# A helical minibinder against a GCN5-related N-acetyltransferase

The target, a GCN5-related N-acetyltransferase from Puniceispirillum: MTDKSAICRLPNHSGIIRALTDDDIVAATAIYAHHVETGTGSFETVAPSVKDMAARFAELRNAHYPTLVAVNADELVMGFAYAGPYKPRAAYKHTVEDSIYIHPDHMGMGIGRALLISIIDQARLQGYKQMMAVIGGSDNHGSIKLHASLGFTLIGTAQNIGFKFNDMVDVVFMQRDLETDE

The starting minibinder: MDFLTEEDKKEIEKAAEETEDEDPEKAYEFAVKYRDKGVKRGGKRESNKGISLFFALIERIVKRRRKKR

Structure prediction before any mutation:
Amino acid sequence: MTDKSAICRLPNHSGIIRALTDDDIVAATAIYAHHVETGTGSFETVAPSVKDMAARFAELRNAHYPTLVAVNADELVMGFAYAGPYKPRAAYKHTVEDSIYIHPDHMGMGIGRALLISIIDQARLQGYKQMMAVIGGSDNHGSIKLHASLGFTLIGTAQNIGFKFNDMVDVVFMQRDLETDE
Amino acid sequence: MDFLTEEDKKEIEKAAEETEDEDPEKAYEFAVKYRDKGVKRGGKRESNKGISLFFALIERIVKRRRKKR
């Protein structure tokens, strides 16, 4: 990997984090679809197509939101992350929401932590002031612990506001200030 | 965890050759149909092989497309 593309190196020489490109869209779509179909980390109930995902990432990149991938030495995508608008109303323009999705065979290897660190840094460099984590499922202890370990504070849990897999699902809201960590 | 036999790996390579279409949407849709065949055989809870086949096919498709570029 060239120095120009790498934002950081993953632990144990397992790969790098870099900006997402069009060549990553098929892999990112596959990873996202897996999480849409198997968990509550996304509240989408129908996995988007490659065309849908390409359009979403193009919009994010055109609006200068950070979009990242974690890749191994063979350029295989192990996970991706992005920060996007928290809500569409203009008053939210300085607030982003993070999204992180890890290839199921690469979970538990510190990739999610490295992606979250990188997305926080990139959002801060872009001038955003607050980052929200909106976590599907109050039993998603991994995501909750990860965010807490990186300076997110629990706001609260909205009980039973989602519906997926024929069951009501909680949403955990966490927040991080982007202006205080240099 | 490797759920794939040598026969599975050969089948994946043949499937990747069948999706040599330059359109990434078509290649992905082929991989989804391939996954769904594995899921239906084992059901949702026992579809670990279908998931492994899907990501193995995605990996082969992505690798083959990069070699062509």

The site centred on a target helix bearing V26, A30 and H34, flanked by V50, L76, H103, P104 and several acidic residues. The binder faced it with its second and third helices. Every structure and outcome described here was computed, not measured. Each round made replacements in the template, the best design up to that point, and was judged against it.

## Round 1

Y28H + F54R ranked far worse, and the variant could not be placed reliably. Binder Y28 had rested against target T29, A30 and V50, and binder F54 against A30. More polar side chains probably suited this largely nonpolar patch poorly.

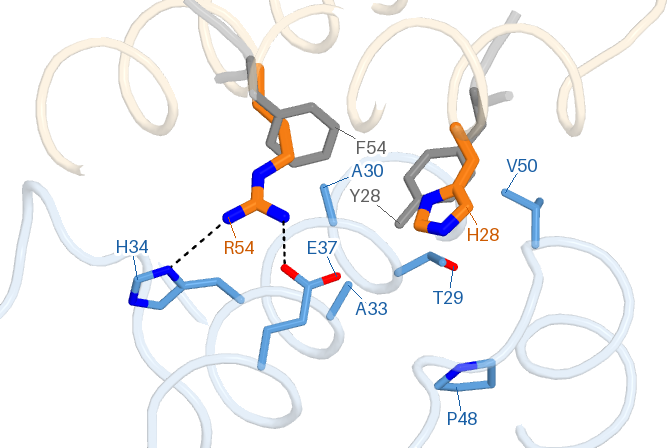
Y28H + F54R near target T29, A30 and V50, with old side chains gray, new ones orange and target residues blue. Dashes in these pictures mark polar contacts in a single prediction; a bond that most other predictions lack is treated as absent in the text.

## Round 2

I51S + F55G was predicted to be very harmful, leaving the binding mode uncertain. Binder I51 had touched target H34, while F55 lay among A30, I31, H34, H103 and P104. Serine and glycine presumably left that hollow unfilled.

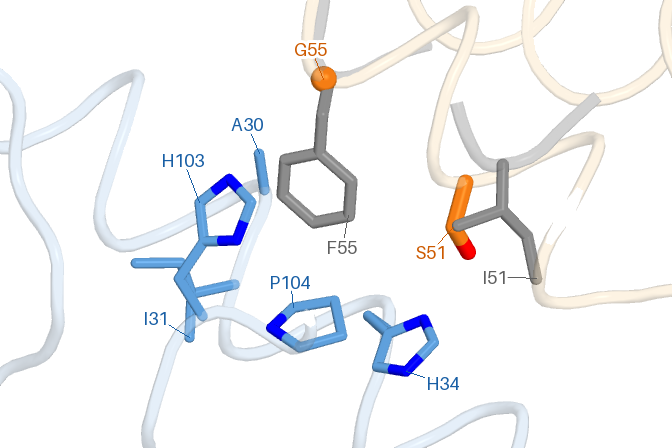
I51S + F55G laid onto the template's pose, by target A30, I31, H34, H103 and P104.

## Round 3

P24D + E59D ranked better and became the template. In the binder's second helix, P24 had only grazed target V26 and V50, whereas aspartate settled against V26. D59 kept the contact with target L76, although binder R66 lost its hydrogen bond to the target E75 backbone. The closer fit at V26 may have helped, but neither replacement was tested alone.

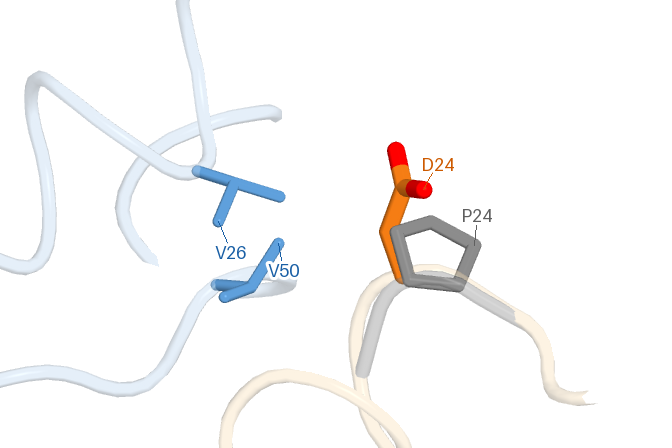
P24D beside target V26 and V50.

## Round 4

I12V + K40E + S47T was predicted to be harmless but no improvement, so the template stayed. These positions, one in each binder helix, made no lasting target contact before or after.

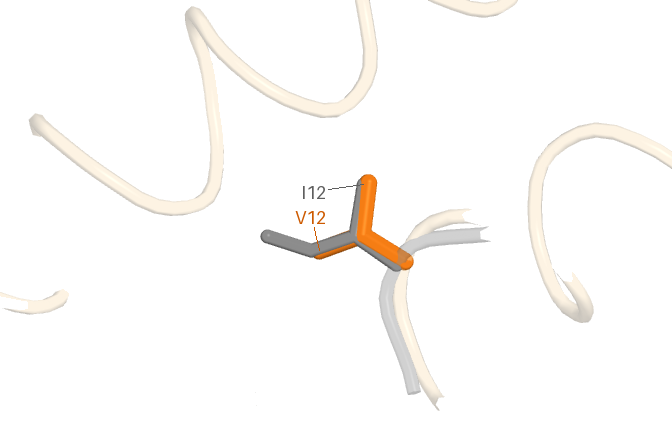
I12V, with no target residue near enough to draw.

## Round 5

With D24I + F55Q + D59L, the design ranked far worse and had no dependable placement. Glutamine put a polar amide where the binder's F55 ring had met target A30, I31 and P104, a plausible cause. However, the acids facing target V26 and L76 were removed too.

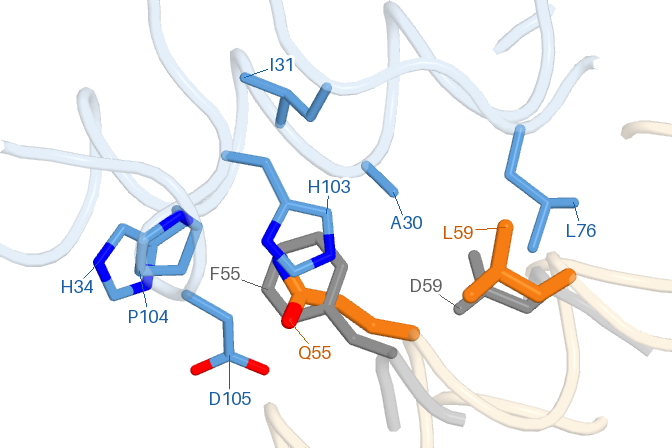
F55Q + D59L laid onto the template's pose, near target A30, H34, L76 and P104.

## Round 6

D36E + D59I ranked far worse. Binder position 36 stayed off the interface, I59 still touched target L76, and binder R66 regained its hydrogen bond to the target E75 backbone. The contacts did not explain the decline.

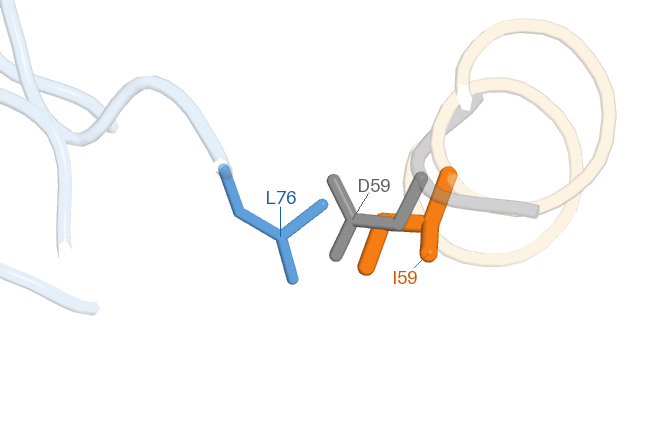
D59I next to target L76.

## Round 7

D24E + E25M + Y28K + R69K was predicted to be severely harmful, and no clear pose emerged. Methionine could not reproduce the hydrogen bonds from binder E25 to the backbone of target V50 and K51, and lysine lacked the broad ring of Y28. Either loss could have mattered, as could the milder changes facing target V26 and D23.

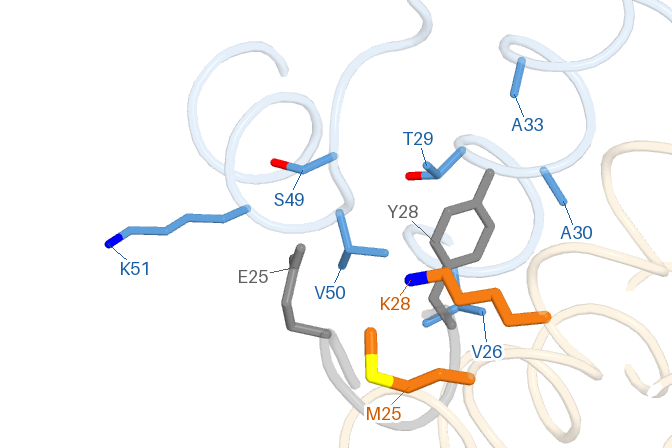
Y28K + E25M laid onto the template's pose, near target T29, A30, V50 and K51.

## Round 8

E25D + F55Y + R69H also ranked far worse, with an unresolved pose. Aspartate may have fallen short of the target backbone at V50 and K51, and tyrosine's hydroxyl may have crowded the hollow by H103. Mostly uncharged histidine was also an unlikely substitute for binder R69 in its salt bridge with target D23.

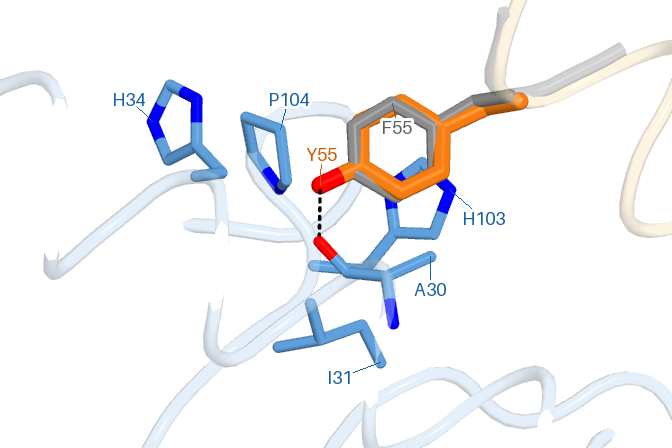
F55Y among target A30, I31, H34, H103 and P104.

## Round 9

The prediction for E25M + I58A + V62L + R69L was much poorer, and the docking unreliable. The binder gave up the groups that bonded to the target's V50 and K51 backbone and to D23. Its side chains over target V26 were resized as well, so no single cause could be identified.

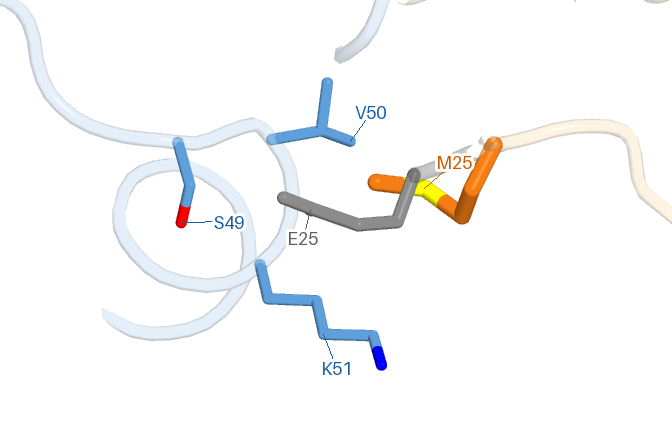
E25M near target S49, V50 and K51.

## Round 10

E25Y + V62S + K63H + R66L ranked far worse and found no convincing position on the target. Binder K63 had merely brushed target D74. Likelier causes were the loss of the binder's E25 carboxylate, of V62's nonpolar cover on target V26, and of R66's charge beside target E75.

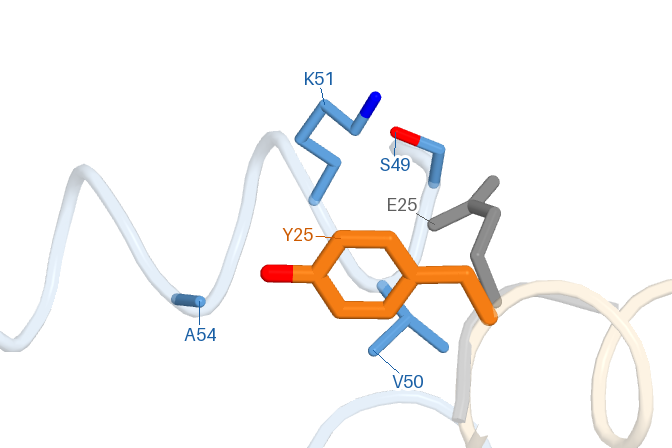
E25Y near target S49, V50, K51 and A54.

## Round 11

I51S + D59I + V62K + K63H was predicted to do great harm, with the pose again in doubt. Lysine brought a charge against nonpolar target V26, and serine offered target H34 less surface than isoleucine had. Both were plausible liabilities, though D59I had also featured in an earlier decline.

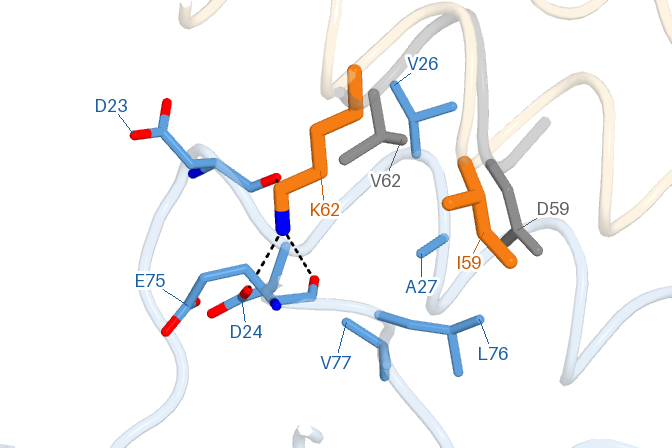
V62K + D59I near target D23, D24, V26 and L76.

## Round 12

F3E + I12V + E22L + K40E ranked better and was carried forward. None of these binder positions held a target contact in either design, but binder R66 recovered its hydrogen bond to the target E75 backbone. The benefit was presumably indirect. Round 4's neutral result with I12V and K40E hinted at the loop replacements, F3E and E22L, without isolating them.

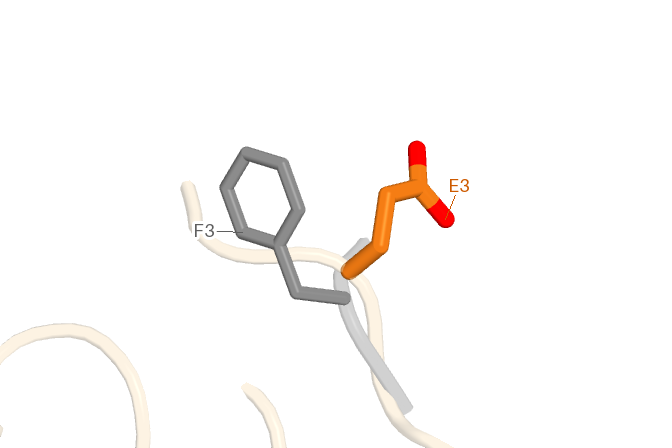
F3E, with no target residue close enough to show.

## Round 13

I58V + V62I + R66K ranked worse. Binder V58 kept target A30 but lost V26, while I62 held V26 and added A27. Binder R66 had formed salt bridges with target D24 and E75 and bonded to the E75 backbone, whereas lysine scarcely reached E75. Arginine's longer reach and forked head probably mattered beyond its charge.

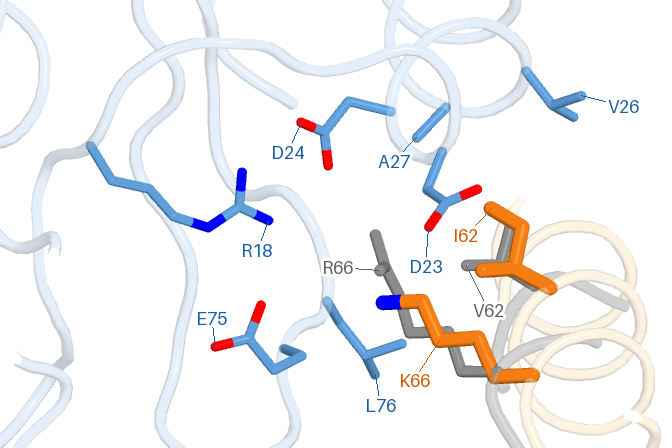
R66K + V62I near target R18, D24, V26, A27 and E75.

## Round 14

For I51F + F54R + I58K, the ranking was far worse and the arrangement uncertain. Binder F54 and I58 had both covered target A30, whose methyl group offered nothing to a positive charge. That mismatch seemed a likely cause, although the bulkier ring beside target H34 may have contributed.

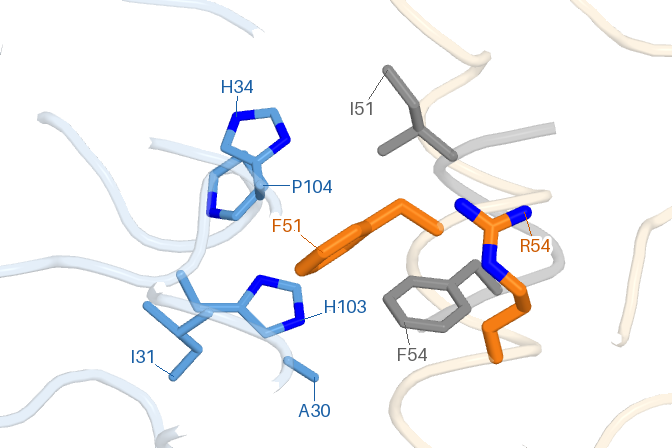
I51F + F54R near target A30, I31 and H34.

## Round 15

Y28H + F55M + I58V + R69T was predicted to be strongly harmful and gave no trustworthy pose. The binder's side chains around target A30 became smaller or more flexible, and threonine could not form a salt bridge with target D23. Nonpolar character at 55 and 58 may not have sufficed without the matching shape.

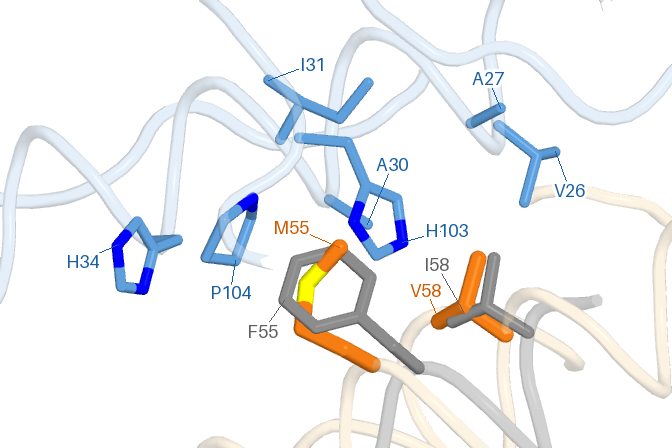
F55M + I58V near target V26, A30, H34 and P104.

## Round 16

V39K + S47T + G50A was predicted to be helpful and gave a new template. No persistent target contact involved these binder positions, before or after. Lysine and alanine generally favor helices more than valine and glycine do, so the binder's second and third helices may have been steadied.

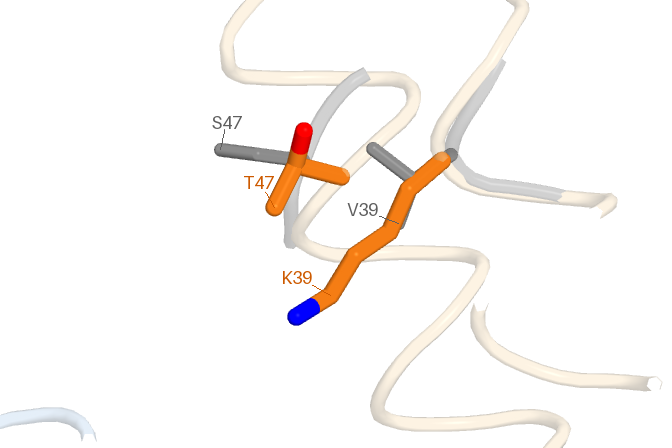
V39K + S47T, with no target residue within drawing range.

## Round 17

E25L + K39T + I51F + D59I ranked far worse, and its placement was doubtful. Leucine could not hydrogen-bond to the backbone of target V50 and K51 as binder E25 had. Binder position 39 lay off the interface, but the changes facing target H34 and L76 may have shared responsibility.

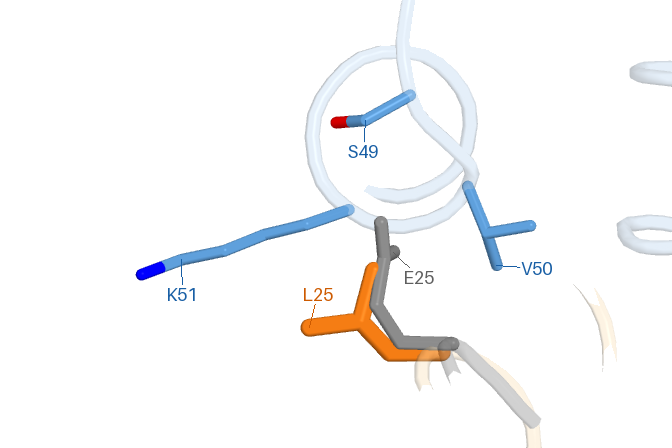
E25L near target S49, V50 and K51.

## The resulting design

The design from round 16 was the best overall. It ranked far better than the start and had a confidently predicted interface. It carried F3E + I12V + E22L + P24D + V39K + K40E + S47T + G50A + E59D, mostly away from the target.

Its sequence: MDELTEEDKKEVEKAAEETEDLDDEKAYEFAVKYRDKGKERGGKRETNKAISLFFALIDRIVKRRRKKR

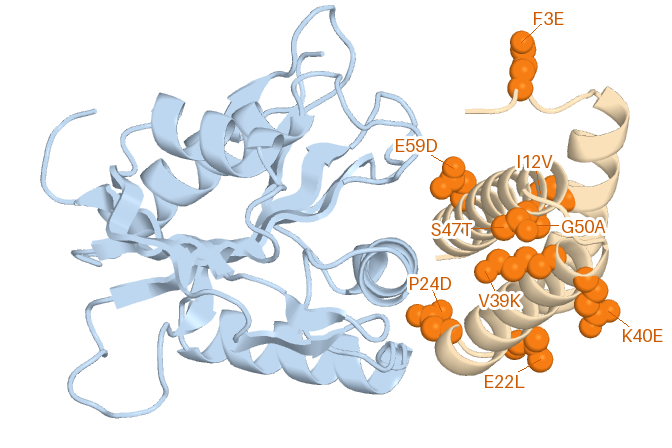
The final complex, with the target pale blue, the binder pale orange and side chains that differ from the start as orange spheres.

## What the target wants from a binder

The predictions favored a closely fitted nonpolar centre. On the binder, this meant aromatic Y28 and F54 over target A30, F55 in the hollow by H34 and P104, I51 against H34, and branched I58 and V62 over V26.

At the rim, they favored binder E25 for hydrogen bonds to the target's V50 and K51 backbone, and arginines at 66 and 69 for the acidic patch of target D23, D24 and E75. Binder R35 paired with target E37 but was never varied. Aspartates at binder positions 24 and 59, beside target V26 and L76, were favored as a pair.

The predictions argued against putting charged or much smaller side chains in the centre, replacing binder E25 or the arginines at 66 and 69, and placing isoleucine or leucine at 59. Because replacements always came in groups, these preferences remain inferences. The favored route was to preserve the central contacts and refine the rim and the scaffold behind it.